Student: This helix-turn-helix protein from Bacteroidales presents greasy side chains interspersed with charges and exposed loop backbone. How can a minibinder cover the former while satisfying the polar groups?

Target: MVDLSKIEVLAREKGIQLGVLAERAGISYQALNKLIRNNSTKIETLVSIAETLDVSPSIFFDNTSNETSQIINYLKERDDKIEELIRENERLKVQIEQGEKSVAPGEDAACADVS

Starting binder: SMEEALREVERRVRRILEEAEASGSVSPEELLRKIISAIQSVFIMYLLREDLTVTQETVERGMSRLFRAALRAVKRHRRRNQ

Structure prediction before any mutation:
Amino acid sequence: MVDLSKIEVLAREKGIQLGVLAERAGISYQALNKLIRNNSTKIETLVSIAETLDVSPSIFFDNTSNETSQIINYLKERDDKIEELIRENERLKVQIEQGEKSVAPGEDAACADVS
Amino acid sequence: SMEEALREVERRVRRILEEAEASGSVSPEELLRKIISAIQSVFIMYLLREDLTVTQETVERGMSRLFRAALRAVKRHRRRNQ
Repeated sequence: MVDLSKIEVLAREKGIQLGVLAERAGISYQALNKLIRNNSTKIETLVSIAETLDVSPSIFFDNTSNETSQIINYLKERDDKIEELIRENERLKVQIEQGEKSVAPGEDAACADVS
Repeated sequence: SMEEALREVERRVRRILEEAEASGSVSPEELLRKIISAIQSVFIMYLLREDLTVTQETVERGMSRLFRAALRAVKRHRRRNQ
């Protein structure tokens, strides 16, 4: 995904008028507005804009692809599930100790009967 | 070419994972950031070499292929270390 509307956001954050940005990047103001509106530009133009804004050209690429999610899930596949189970066990332990620890499971009651 | 870019992503991902093992303490989130940075760098170099226009369609298609190459490299690395 690519998002060239970020050019306007970054220019505003850095206090650079779009006309000045265009001049420094070597294009006309009209060309700058057109590439933002169309969300499309030659790569060398995008690199020039990024240099003028003092940012990496990569800031304009949105990494919300399904593969990104698959990669992170694969890198941490066991940790999330284990942590969720640990948190649930802590909640249950706190509940039992604060108010309701008295009822043993049926198996524990049976064991107590044995001896 | 795209084929060269795919191979370069796989190479960089393998290196990232090997360096993380050597240091012994890199979170999955940090590994993802490094992998994304590598993919973006390779894609920008590919676009520059091919003198291409950045469009929604070109970015979606090219990045999807590069992310799939990265995913393959991650899966291959995990199998070797199990």

Tutor: We can compare replacements against the parent, the best design so far. All structures and changes in binding here are predictions, not measurements. Replacements and bare position numbers refer to the binder; named residues are the target's unless stated otherwise.

Student: Round 1 makes L31Y, F67H and R78M. The old side chains touch Leu75, Asn63/Glu67 and Tyr74/Leu75, respectively. What happens?

Tutor: Predicted affinity is about unchanged, so the parent stays. Histidine hydrogen-bonds to Ser65, perhaps offsetting the loss of binder Arg68's salt bridge with Glu67.

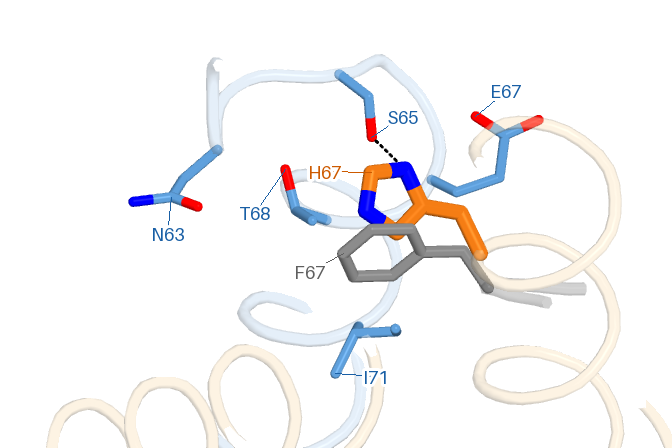
F67H near target Asn63, Ser65 and Glu67, with the old side chain gray, the new orange and target residues blue. Each close-up shows one of several predicted models, with close polar atoms joined by dashes; the text goes by what most predictions agree on, which may be fewer bonds.

Student: Round 2 combines R78M with E60K and F67A, where glutamate touches Met1 and phenylalanine Asn63/Glu67.

Tutor: Predicted binding is stronger, and all three carry forward. Methionine meets Tyr74 and Arg78, alanine retains Glu67, and lysine grazes Met1. Binder Ile35 and Val74 reach Ile71, so removing the ring may allow closer seating.

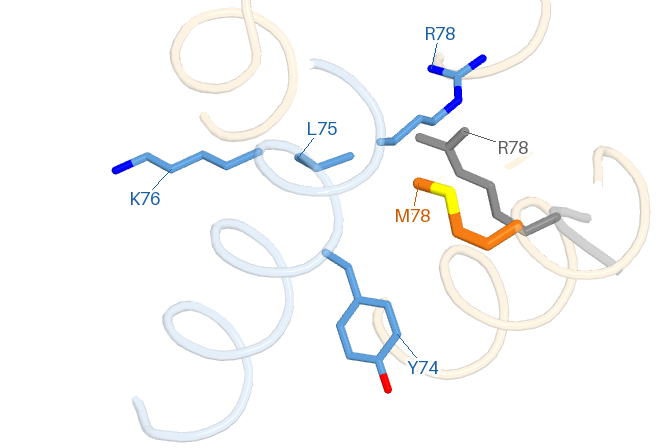
R78M beside target Tyr74, Leu75 and Arg78.

Student: Round 3 tries R14E, outside the interface, with P28S and Q40A. Proline touches Leu75, Lys76 and Asp79; glutamine touches Ser58 and hydrogen-bonds to Asn63.

Tutor: It scores level with the parent. Serine hydrogen-bonds to Asp79 and Leu75's backbone, while alanine forfeits the Asn63 bond, possibly an even trade.

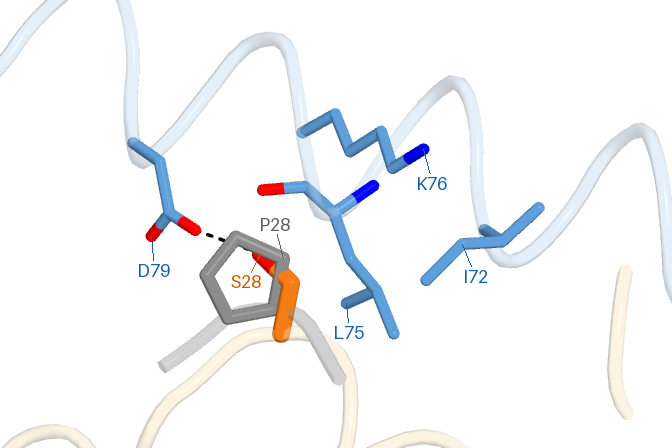
P28S near target Leu75, Lys76 and Asp79.

Student: What about round 4: E29A, L48F, Q56Y and V59I? Glutamate grazes Ile72/Lys76, leucine touches Ile43, glutamine bonds to Val2's backbone, and valine contacts Met1, Val2 and Phe61.

Tutor: Predicted affinity is far lower. No reliable arrangement emerges, so crowding by the larger side chains is only a guess.

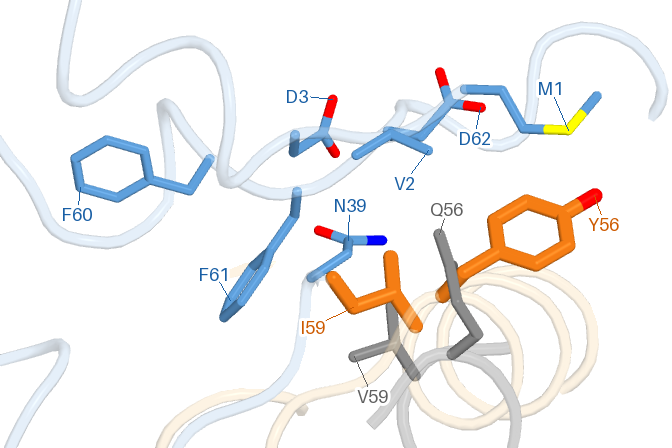
V59I and Q56Y near target Met1, Val2 and Phe61.

Student: Round 5 changes that valine and the proline with V59A and P28S, adding V26E and S41D at positions lacking steady contacts.

Tutor: The calculation favors this set, which becomes the parent. Serine again bonds to Leu75 and Asp79, aspartate grazes Ser58, and alanine keeps only Val2. Binder Gln40 bonds to Phe61's backbone. Less bulk at 59 may ease the fit, though no replacement is isolated.

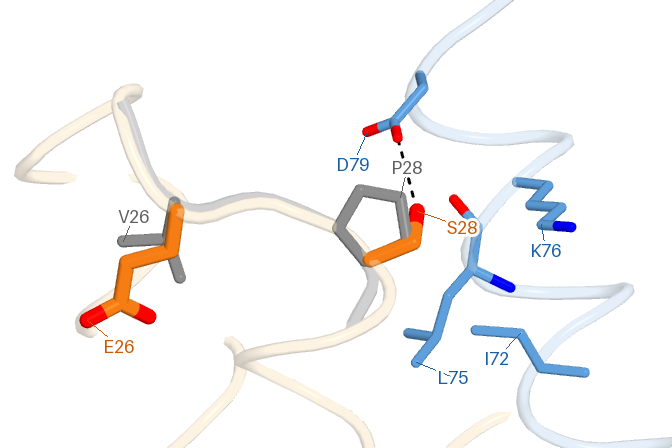
P28S and V26E with target Leu75 and Asp79.

Student: Round 6 brings S23E, away from the target, I36N at an Asn63 contact, and Q40A at that Phe61 bond.

Tutor: Predicted binding hardly moves. Asparagine skims Asn63 and Thr68, and alanine still meets Ser58, suggesting glutamine's bond is dispensable.

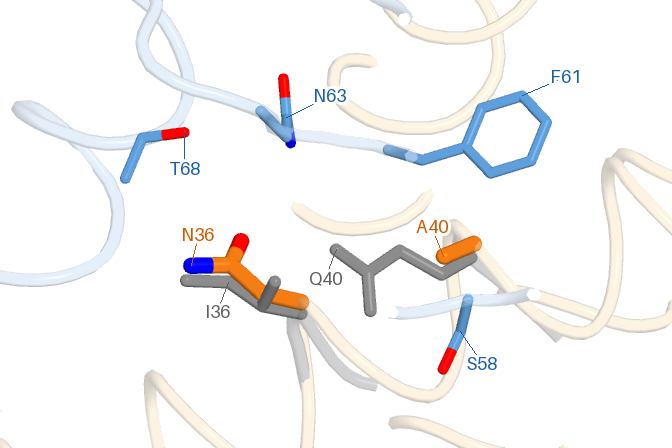
Q40A and I36N near target Ser58, Phe61 and Asn63.

Student: Round 7 has L17P, L48H and M63A. The first leucine brushes Leu75, the second covers Ile43/Val47, and methionine touches Phe61.

Tutor: It scores far below the parent. Histidine scarcely reaches Ile43, and the other two lose contact. Lost hydrophobic cover and a helix-disrupting proline could both contribute.

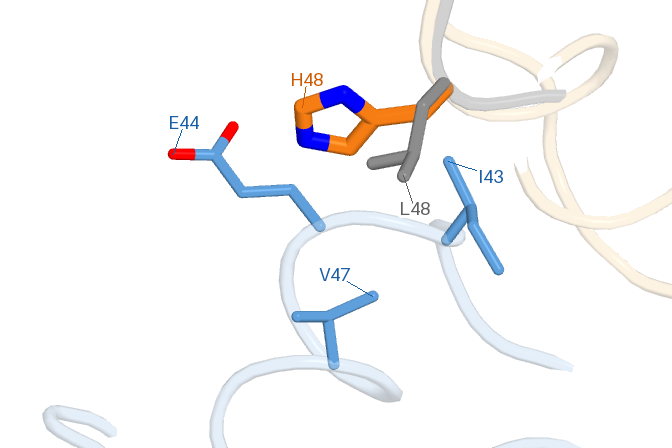
L48H beside target Ile43 and Val47.

Student: Round 8 revisits those leucines with L17H and L48H, plus F43L and A59N, where the parent touches Phe61 and Val2.

Tutor: This is strongly disfavored by the calculation, with no dependable bound structure. Polar groups facing greasy surfaces are a plausible cause.

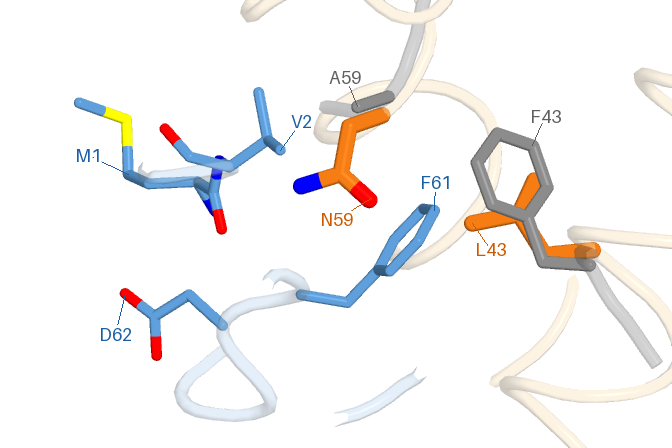
A59N and F43L near target Val2 and Phe61.

Student: In round 9, L32M, Q40N and A67V alter contacts with Ile71/Ile72, Ser58/Phe61 and Glu67. Any effect?

Tutor: Predicted affinity stays similar. Methionine adds Thr68 and Leu75, valine adds Thr68, and asparagine bonds to Asn63. Losing the Glu67 salt bridge may cancel these gains.

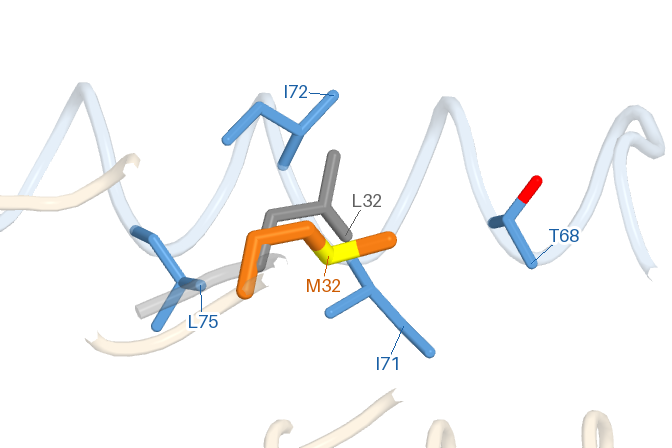
L32M among target Thr68, Ile71, Ile72 and Leu75.

Student: Round 10 makes D51E, Q56F and S64N. Aspartate sits near Glu44, glutamine touches Met1 and bonds to Val2, and serine grazes Glu67.

Tutor: The calculation is essentially neutral. Position 51 still faces a like charge, and asparagine makes only glancing contacts. Phenylalanine against Met1 may compensate for the missing hydrogen bond.

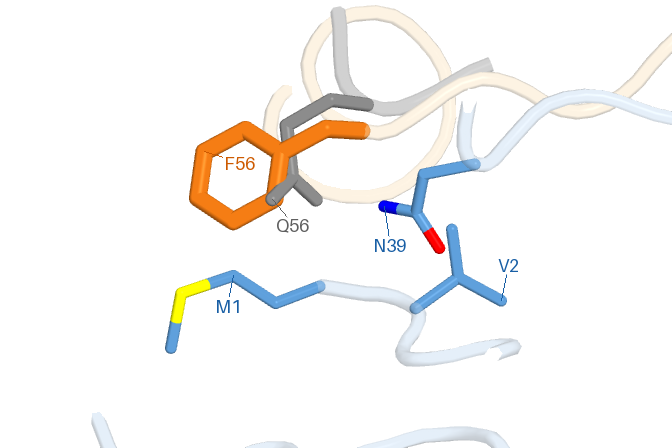
Q56F beside target Met1 and Val2.

Student: And round 11, with A20Y, A59L and K75F? The originals brush Arg78, touch Val2 and rest against Tyr74, respectively.

Tutor: Predicted binding is much weaker. Tyrosine grazes Ile82, phenylalanine keeps Tyr74, and leucine adds Met1 and Phe61, but binder Ser28 leaves Leu75. The extra bulk may shift the binder.

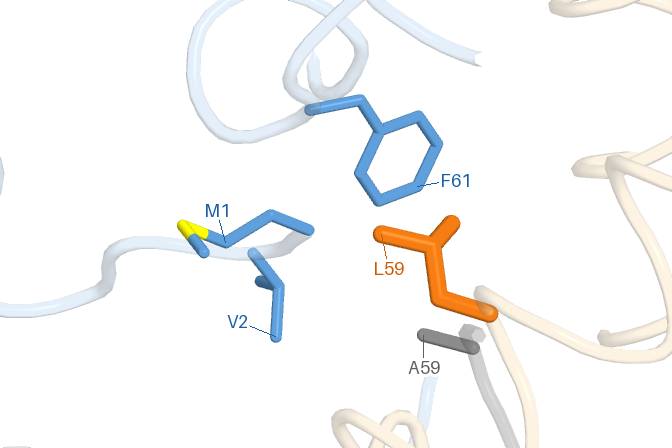
A59L among target Met1, Val2 and Phe61.

Student: Round 12 tries I44Y, T53D and L71H. Isoleucine contacts Pro57, Ser58 and Phe61; threonine, Thr41; leucine, Gln70, Ile71 and Tyr74.

Tutor: These are expected to reduce affinity sharply. Histidine bonds to Glu67 and Gln70, but tyrosine shifts toward Ile43/Val47, and the binder's loop loses backbone bonds to Ile43 and Ser40. The ring may be displacing that loop.

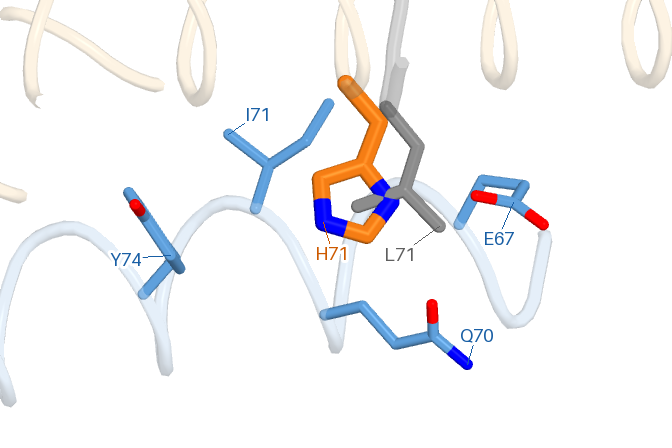
L71H near target Glu67, Gln70, Ile71 and Tyr74.

Student: Round 13 combines L31M, Q40Y, L47H and T53L, at contacts with Leu75, Ser58/Phe61, Ile43 and Thr41.

Tutor: Predicted affinity is much lower, although tyrosine bonds to the backbone of Phe61 and Asn63. Polar histidine against Ile43 may be costly, as may binder Val54's lost packing against Thr41.

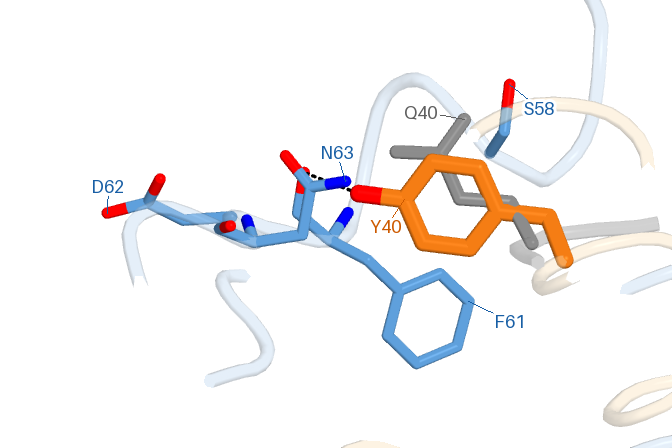
Q40Y beside target Ser58, Phe61 and Asn63.

Student: Round 14 has L31A, D41E, F43Q and L48I. The parent's residues meet Leu75, Ser58 faintly, Phe61 and Ile43/Val47.

Tutor: It scores below the parent. The first three lose most or all contact, and isoleucine keeps only Val47. Thinner hydrophobic packing is the likely cost.

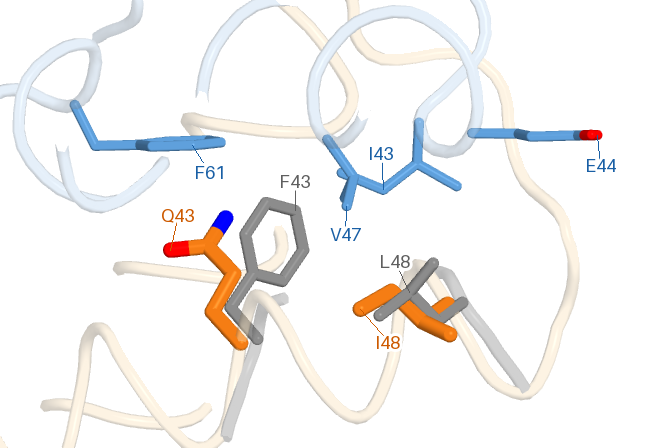
L48I and F43Q near target Ile43, Val47 and Phe61.

Student: Round 15 makes S28Y, I44L, D51G and M78R. Serine bonds to Leu75/Asp79, isoleucine covers Pro57, Ser58 and Phe61, aspartate neighbors Glu44, and methionine meets Tyr74, Leu75 and Arg78.

Tutor: The calculation heavily disfavors it, despite a new salt bridge to Glu77 and removal of a like charge. Tyrosine lies across Leu75, Lys76 and Asp79; leucine trades Ser58 for Ile43. Altered shape or glycine's flexibility might be responsible.

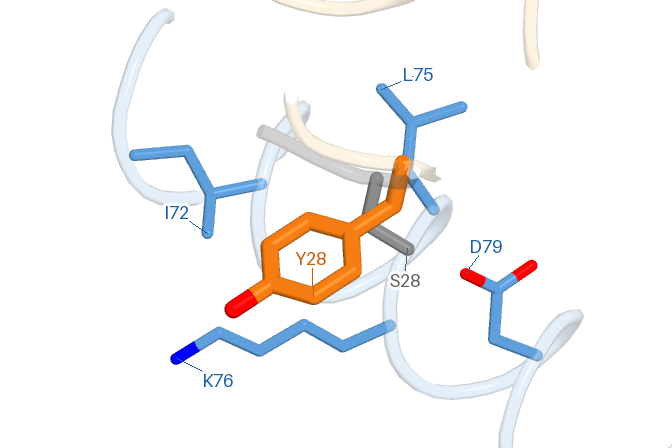
S28Y beside target Leu75, Lys76 and Asp79.

Student: Round 16 restores two starting residues with S28P and M78R, adding Q40K at the Ser58/Phe61 contact.

Tutor: Predicted binding is comparable. Proline touches Leu75/Lys76, arginine pairs with Asp79, and lysine preserves the Phe61 bond. These positions seem to accept alternative chemistry.

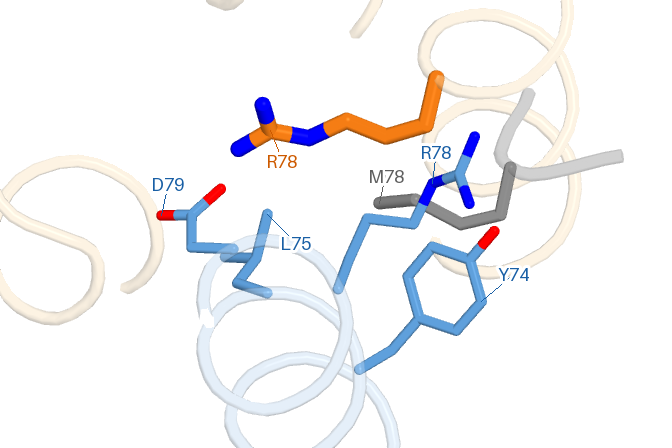
M78R near target Tyr74, Arg78 and Asp79.

Student: How does round 17 fare? L32Q, I36L, T53Y and M63T change contacts with Ile71/Ile72, Asn63, Thr41 and Phe61.

Tutor: Predicted binding is weaker. Leucine reaches Thr68 and tyrosine adds Lys42, but glutamine leaves Ile71 and threonine leaves Phe61. Those hydrophobic losses probably outweigh the additions.

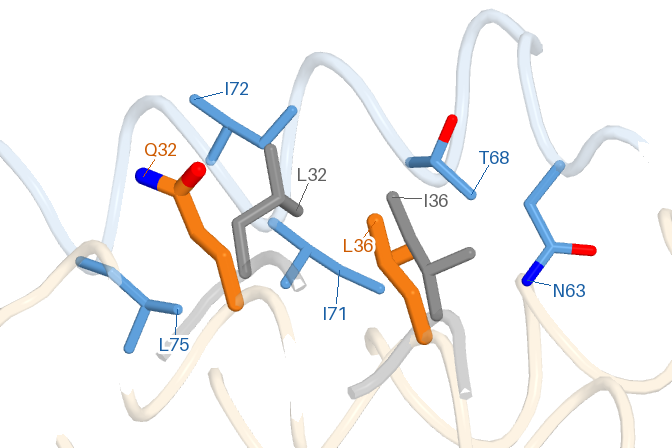
L32Q and I36L near target Asn63, Thr68, Ile71 and Ile72.

Student: Round 18 tries I44V, A59V and R68K, involving the Pro57/Ser58/Phe61 patch, Val2 and the Glu67 salt bridge.

Tutor: They are expected to reduce affinity. Position 44 loses Ser58, lysine touches Glu67 without bridging, and 59 regains Met1 and Phe61. Either loss, or renewed bulk at 59, could explain it.

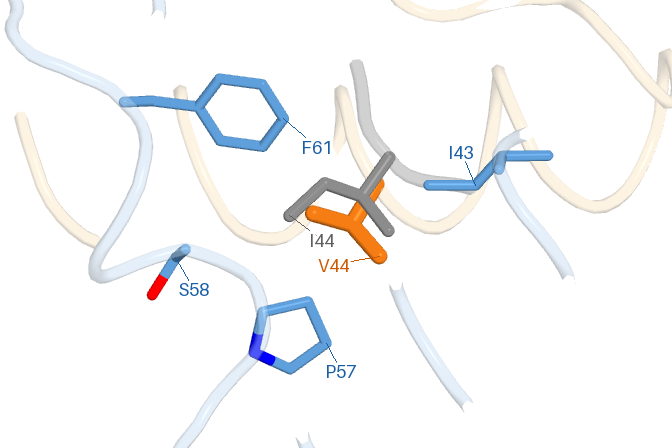
I44V beside target Pro57, Ser58 and Phe61.

Student: Round 19 brings L47M, L52V and A67K. The leucines meet Ile43, through side chain and backbone respectively; alanine touches Glu67.

Tutor: Predicted affinity is lower. Methionine gains Phe61 as binder Ile44 loses it, valine keeps the backbone bond, and lysine touches Glu67/Thr68 without a salt bridge. The contacts offer no clear explanation.

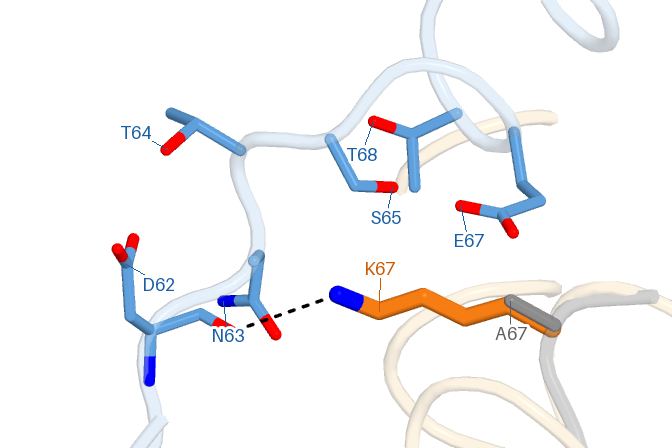
A67K near target Glu67 and Thr68.

Student: Which design comes out best overall?

Tutor: The round 5 design, which scores above the start and carries V26E, P28S, S41D, V59A, E60K, F67A and R78M.

Its sequence: SMEEALREVERRVRRILEEAEASGSESSEELLRKIISAIQDVFIMYLLREDLTVTQETAKRGMSRLARAALRAVKRHMRRNQ

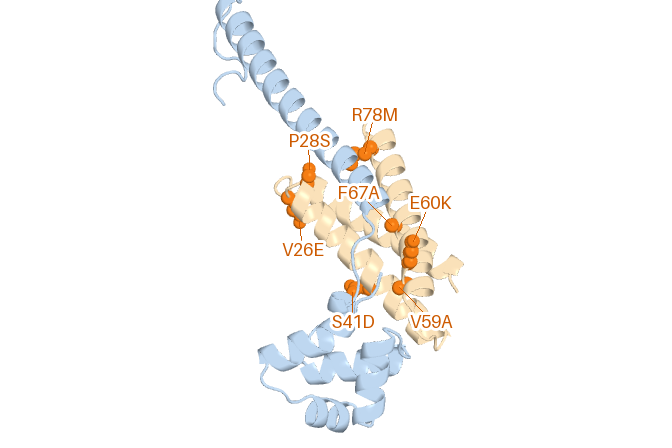
The final complex, with the target pale blue, the binder pale orange and side chains differing from the start as orange spheres.

Student: So what does this target want?

Tutor: The predictions favor hydrophobic cover over two patches. Binder Phe43, Ile44, Leu47, Leu48 and Met63 cover the target's Ile43/Phe61 region, while binder Leu31, Leu32, Ile35, Leu71 and Met78 follow the target helix around Ile71, Tyr74 and Leu75. Binder loop positions 52 and 54 supply backbone hydrogen bonds.

They also favor alanine at 59 and a small residue at 67, whereas 40 tolerates several side chains, 28 serine or proline, and 78 methionine or arginine. Because replacements come in groups, these assignments are inferences. The pattern argues against polar residues on the greasy patches, bulk at 59, reshaping position 44 and proline within a helix, and extra contacts alone do not ensure stronger predicted binding.